# Minibinder replacements against a DUF3293 protein

The target is a DUF3293 domain-containing protein from Leptospira ognonensis.

Target sequence: MADIKSYYLATNYKVAVFTLPIRIGQIHPELEALLLSYGHTQWCYLTSWNPRSQWQELETNQSRNKELLSMIEETPSYKVFPGVGESPDGDWSEESFLILGMDEKAGYRLAVKFEQNAFVCGEKGSVAKLVMTELS

Starting binder: SEEFIEYMKRFGEEVKGMDAERAAEEFIKYVEPYQQFLEDTEGDPELQAKAKEEYDKVADMVEAKLKAAR

The two are predicted to dock like this:
Amino acid sequence: MADIKSYYLATNYKVAVFTLPIRIGQIHPELEALLLSYGHTQWCYLTSWNPRSQWQELETNQSRNKELLSMIEETPSYKVFPGVGESPDGDWSEESFLILGMDEKAGYRLAVKFEQNAFVCGEKGSVAKLVMTELS
Amino acid sequence: SEEFIEYMKRFGEEVKGMDAERAAEEFIKYVEPYQQFLEDTEGDPELQAKAKEEYDKVADMVEAKLKAAR
Repeated sequence: MADIKSYYLATNYKVAVFTLPIRIGQIHPELEALLLSYGHTQWCYLTSWNPRSQWQELETNQSRNKELLSMIEETPSYKVFPGVGESPDGDWSEESFLILGMDEKAGYRLAVKFEQNAFVCGEKGSVAKLVMTELS
Repeated sequence: SEEFIEYMKRFGEEVKGMDAERAAEEFIKYVEPYQQFLEDTEGDPELQAKAKEEYDKVADMVEAKLKAAR
């Protein structure tokens, strides 16, 4: 139980356009700047890879992320950046998205829809936080 | 320490005369000090709220400048 949450807390949430990863419990300078430039307050970091933390083939994971991205793009005001969630030692990675403009409730609904045990979100001026989902 | 709050207030006055690009470049330098302030004042939510108020005021000014420059 504590081990899986610890894994999420230790993860490097990389974004392709950033020089440093997003870290839970920190305010990210490049993310602050990005939020200001797009006029957004809230953000989420999501993937649909490996539902319920069960390993999937690369092709399946890529197909799932295409579906996730399609759903994100249904809201034109969201701004999306590609990313990769990565373990501290680099042994594990999941292609992901940073979504500006998405509030926690919207992120939660998508995380549950894609059977993700957790996701990351935050607000301008506040630390990144981990949200654990309740999957049925 | 209230030192961060004073620096943020002073920067807020300086930002009024900056162009958008300069204002944004200088503002993000305050993110690490702000985070350090929040860590140093973990047990004082009223003081953290004061700091956030000043941080947010300046962030809004910078955002407004960025919008106007588009």

Every structure and outcome here reflects a computed prediction of the interface, not a laboratory measurement.

## Step 1: Valine in place of Leu38

Valine in place of Leu38, in binder helix 2, is predicted to weaken binding greatly. Leucine only grazes target Ile27, which hardly explains why the variant has no reliable pose.

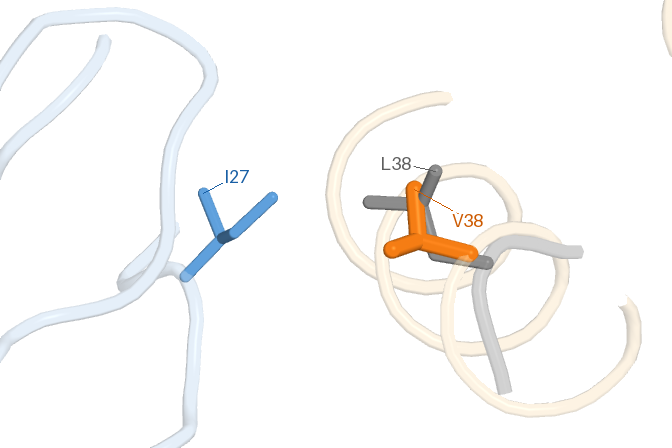
Valine (orange) in place of Leu38 (gray), overlaid on the parent's pose beside target Ile27 (blue). The close-ups each come from a single predicted structure, whose polar contacts are dashed; the text goes by what most predictions agree on, which may be fewer bonds.

## Step 2: Methionine in place of Glu63

Methionine in place of Glu63, in binder helix 3, is expected to reduce affinity sharply. Glutamate rests against target Gly39 and forms a salt bridge with target Lys124. The variant cannot be placed confidently, perhaps because neutral methionine cannot pair with that charge.

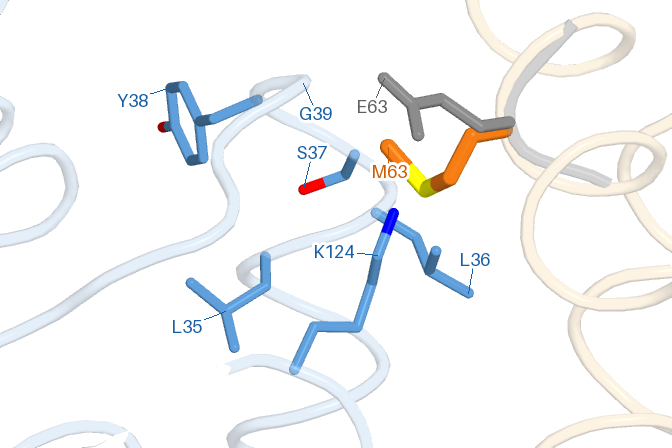
Methionine in place of Glu63 on the parent's pose, near target Leu36, Gly39 and Lys124.

## Step 3: Glutamine in place of Met8

Glutamine in place of Met8, in binder helix 1, is predicted to strengthen binding greatly and enters the parent sequence. Neither residue contacts the target steadily, but binder Gln35 gains packing against target Ile27, and binder Ala59 against target Leu36. The effect seems indirect, possibly a shift in how the helices settle.

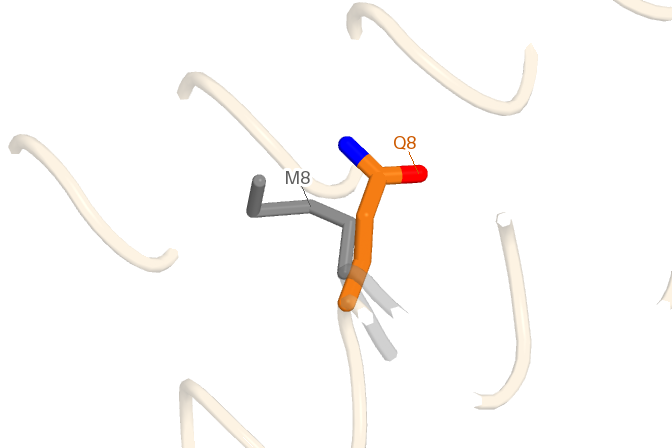
Glutamine in place of Met8, with no target residue nearby.

## Step 4: Leucine in place of Glu63

With leucine in place of Glu63, the design is expected to be a much weaker binder. In the current parent sequence, glutamate's only steady contact is with target Leu36. Leucine might seem suited to that nonpolar neighbour, yet no dependable binding mode emerges.

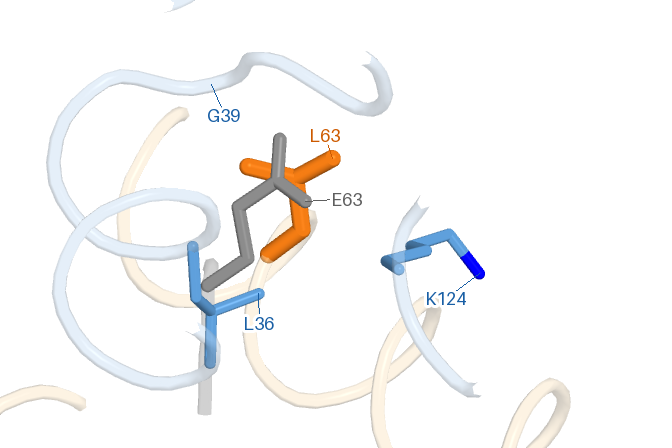
Leucine in place of Glu63, with target Leu36, Gly39 and Lys124.

## Step 5: Methionine in place of Gln35

Methionine in place of Gln35, in binder helix 2, is predicted to destabilize the complex severely. Both side chains lie against target Gln26 and Ile27, but only glutamine's amide hydrogen-bonds to the backbone of target Ile27. Losing that bond is the likely cost.

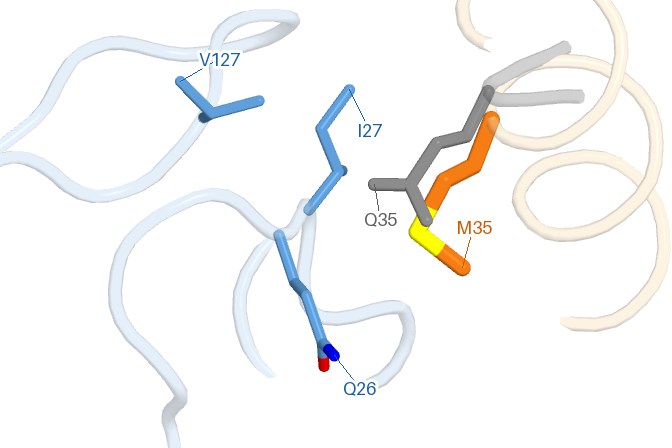
Methionine in place of Gln35, with target Gln26, Ile27 and Val127.

## Step 6: Aspartate in place of Glu63

Aspartate in place of binder Glu63 is expected to reduce affinity greatly. The charge is kept, but the pose becomes uncertain. One carbon shorter, aspartate may miss glutamate's contact with target Leu36, suggesting that reach matters alongside charge.

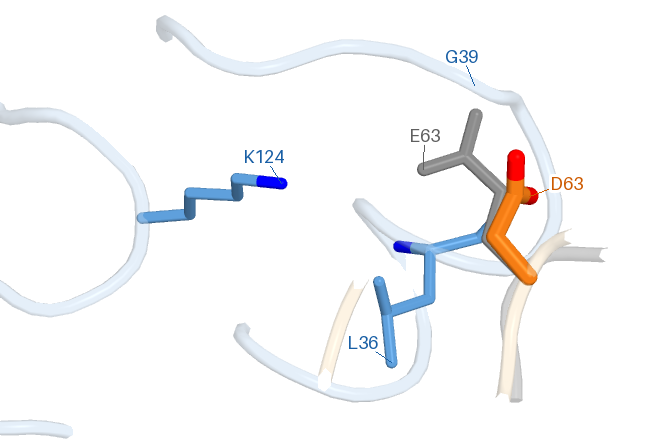
Aspartate in place of Glu63, with target Leu36, Gly39 and Lys124.

## Step 7: Valine in place of Ala24, arginine in place of Lys52

Together, valine in place of binder Ala24 and arginine in place of Lys52 are predicted to stabilize the complex, and both join the parent sequence. Neither original residue touches the target steadily. Valine, in helix 2, just brushes target Ala33.

Arginine, in helix 3, lies against target Gly125 and hydrogen-bonds to target Ser126 and the backbone of target Lys124. Its branched tip offers several donors, which suits a loop with exposed oxygen atoms, though neither replacement is tested alone.

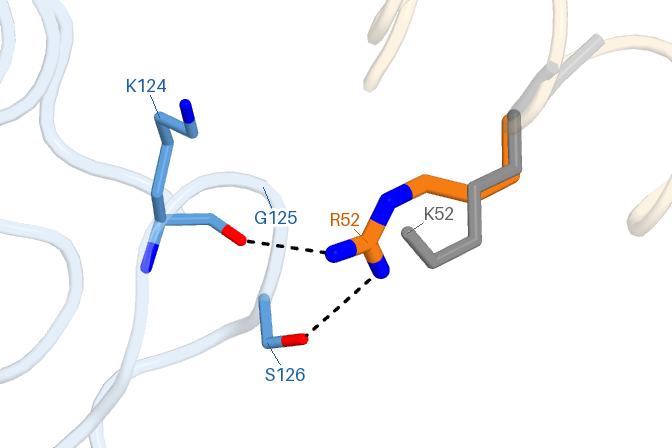
Arginine in place of Lys52, with target Lys124, Gly125 and Ser126.

## Step 8: Tyrosine in place of Glu63, lysine in place of Arg70

A far weaker binder is expected from tyrosine in place of Glu63 and lysine in place of Arg70. Glutamate now both touches target Leu36 and pairs with target Lys124, while the terminal arginine hydrogen-bonds to the backbone of target Ser37. The variant's placement is unreliable; bulky, uncharged tyrosine or shorter lysine could be responsible.

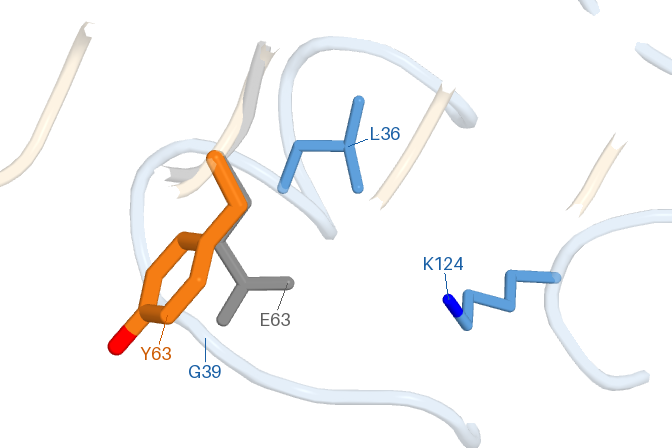
Tyrosine in place of Glu63, with target Leu36, Gly39 and Lys124.

## Step 9: Proline in place of Tyr34

Proline in place of binder Tyr34 is predicted to weaken binding severely. Tyrosine leans on target Ile27, whereas the variant finds no convincing pose. Proline lacks a backbone amide hydrogen and probably distorts helix 2.

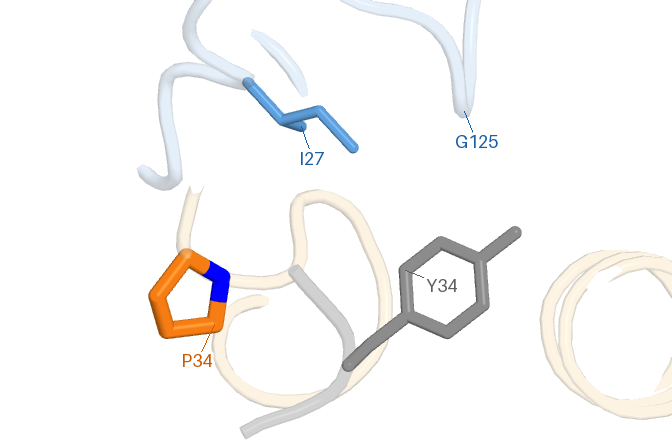
Proline in place of Tyr34 on the parent's pose, with target Ile27 and Gly125.

## Step 10: Phenylalanine in place of Glu32, glutamine in place of Arg52

Phenylalanine in place of the binder's Glu32, with glutamine in place of Arg52, is expected to reduce affinity steeply. The glutamate, in helix 2, has no steady target partner, but arginine holds the target loop from Lys124 to Ser126. Shorter glutamine may not reach it, although the uncertain pose leaves the cause open.

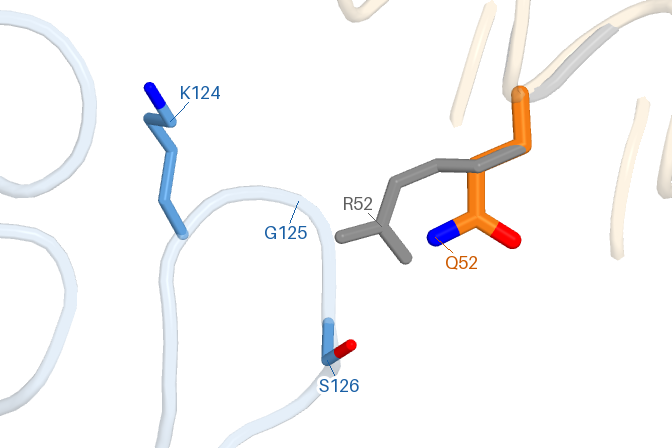
Glutamine in place of Arg52 on the parent's pose, with target Lys124, Gly125 and Ser126.

## Step 11: Isoleucine in place of Ala59, leucine in place of Val62

In binder helix 3, isoleucine in place of Ala59 and leucine in place of Val62 are predicted to destabilize the complex greatly. Both positions still meet target Leu36, isoleucine also reaches target Lys124, and binder Arg52 gains a hydrogen bond to target Gly125's backbone. However, binder Asp60 loses its salt bridge with target Lys124, and binder Val31 leaves target Glu32. The added bulk may displace the helices.

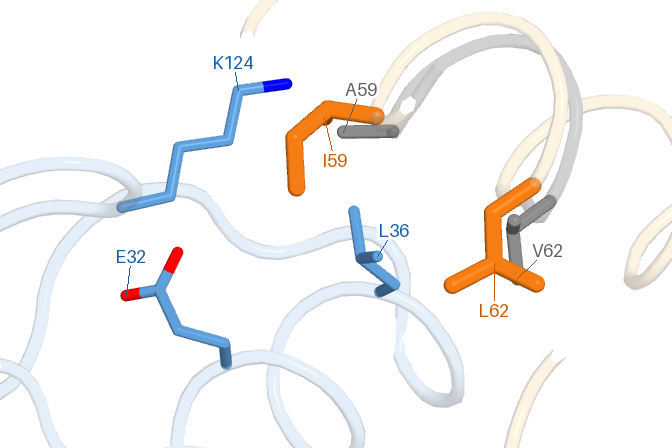
Isoleucine in place of Ala59 and leucine in place of Val62, with target Glu32, Leu36 and Lys124.

## Step 12: Arginine in place of Gln35, valine in place of Leu66

With arginine in place of Gln35 and valine in place of Leu66, a much weaker binder is expected. Arginine only skims target Ile27, losing glutamine's packing and hydrogen bond. Leucine, in helix 3, covers target Leu36 and Ser37; smaller valine scarcely reaches the latter. Binder Val31 and Glu63 also lose their packing against target Ile27 and Leu36, respectively.

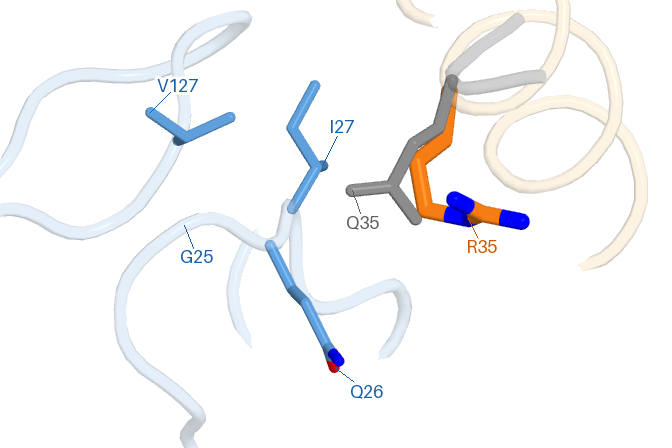
Arginine in place of Gln35, with target Gly25, Gln26, Ile27 and Val127.

## Step 13: Aspartate in place of Glu63, lysine in place of Arg70

Aspartate in place of binder Glu63 and lysine in place of Arg70 are predicted to weaken binding greatly. The original residues engage target Leu36, Lys124 and Ser37. Despite conserved charges, the variant has no trustworthy pose, as happens with aspartate alone.

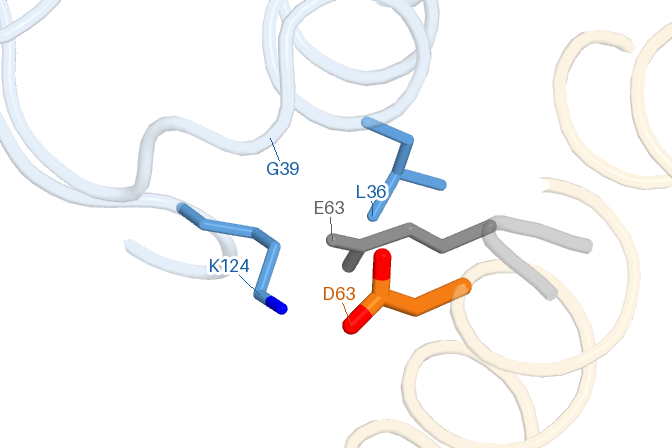
Aspartate in place of Glu63, near target Leu36, Gly39 and Lys124.

## Step 14: Lysine in place of Glu14, leucine in place of Val31

Lysine in place of binder Glu14 plus leucine in place of Val31 is expected to reduce affinity sharply. Position 14, in helix 1, makes no steady target contact either way. Valine, in helix 2, nestles among target Ile27, Pro29 and Glu32. Leucine loses the first of these, suggesting a poorer fit, though the charge reversal may contribute.

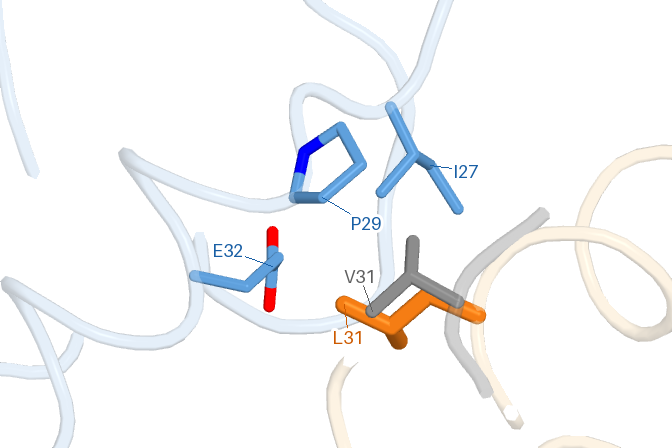
Leucine in place of Val31, with target Ile27, Pro29 and Glu32.

## Step 15: Aspartate in place of Ser1, glutamate in place of Arg22

Aspartate in place of binder Ser1 and glutamate in place of Arg22 leave predicted affinity about unchanged, so the parent sequence stays. These positions, at the N-terminus and in helix 2, have no steady target contact before or after.

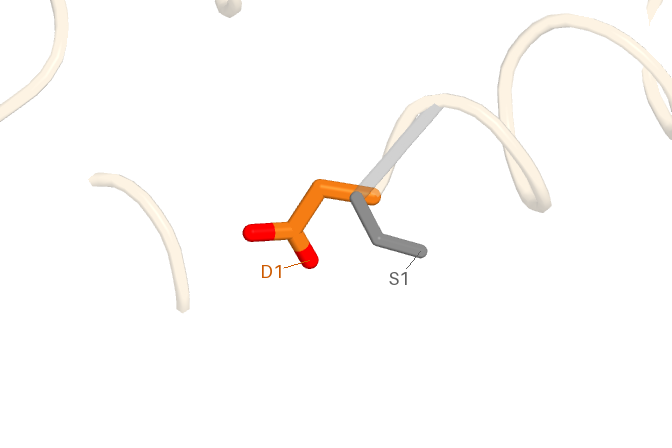
Aspartate in place of Ser1, with no target residue nearby.

## Step 16: Serine in place of Val31, methionine in place of Leu66

Serine in place of binder Val31 and methionine in place of Leu66 are predicted to destabilize the complex severely. No clear binding mode remains. Small, polar serine may poorly cover target Ile27 and Pro29, and flexible methionine may sit less snugly against target Leu36.

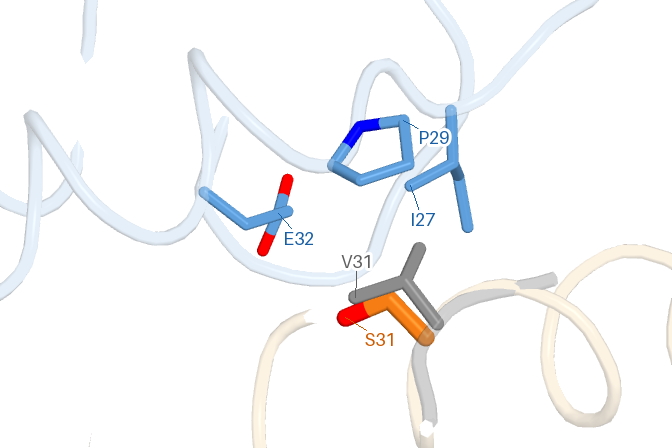
Serine in place of Val31, with target Ile27, Pro29 and Glu32.

## Step 17: Leucine in place of Tyr34, valine in place of Ala59

The design with leucine in place of Tyr34 and valine in place of Ala59 is expected to be a weaker binder. The positions keep their respective partners, target Ile27 and Leu36, and new contacts form elsewhere with target Pro29, Ala33 and Gly125. Losses apparently outweigh these: binder Val31 leaves target Ile27, and binder Asp60 and Glu63 lose their salt bridges to target Lys124.

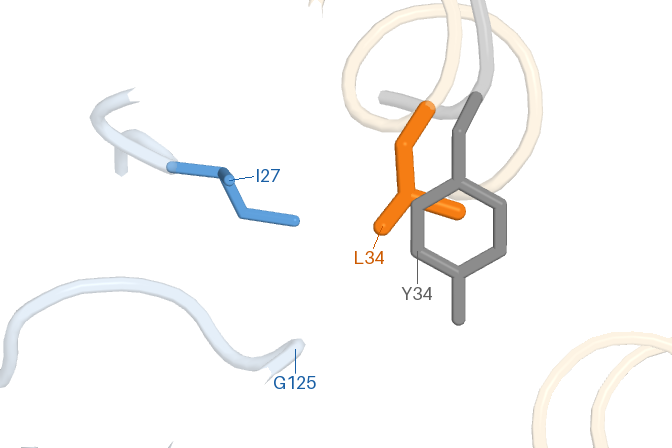
Leucine in place of Tyr34, with target Ile27 and Gly125.

## Step 18: Aspartate in place of Arg52, histidine in place of Tyr55

Aspartate in place of Arg52 and histidine in place of Tyr55, both in binder helix 3, are predicted to weaken binding greatly. Both originals touch target Gly125; arginine hydrogen-bonds to that loop, and tyrosine to target Glu32. The shorter replacements may not span these gaps, and the pose becomes uncertain.

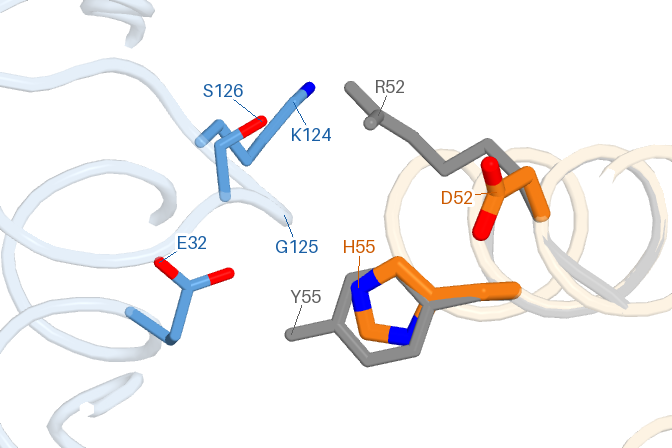
Aspartate in place of Arg52 and histidine in place of Tyr55 on the parent's pose, with target Glu32, Lys124, Gly125 and Ser126.

## The resulting sequence

The best design carries Gln8, Val24 and Arg52. Its interface is modelled confidently, and it is expected to be a far stronger binder than the starting design.

Final binder: SEEFIEYQKRFGEEVKGMDAERAVEEFIKYVEPYQQFLEDTEGDPELQAKAREEYDKVADMVEAKLKAAR

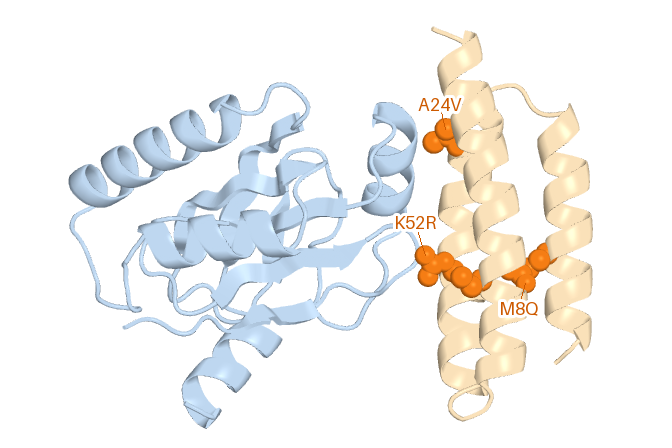
The final complex, with the target pale blue, the binder pale orange and the replaced side chains as orange spheres.

## What the predictions favor

On binder helix 2, the predictions favor nonpolar packing from Phe27, Ile28, a compact Val31 and Tyr34 across target Ile27, Pro29, Ala33 and Leu36, with Gln35's amide bonding to the target backbone.

On binder helix 3, they favor long hydrogen-bond donors, Arg52 and Tyr55, and acidic Asp60 and Glu63 facing target Lys124. Binder Ala59, Val62 and Leu66 surround target Leu36, while the terminal Arg70 reaches target Ser37. Away from the interface, glutamine is preferred to methionine at binder position 8.

They disfavor every tested replacement of binder Glu63, losing the amide at 35, proline at 34 and valine at 38. Paired replacements also caution against enlarging 59 and 62, shortening 52 and 55, or altering 31 and 66.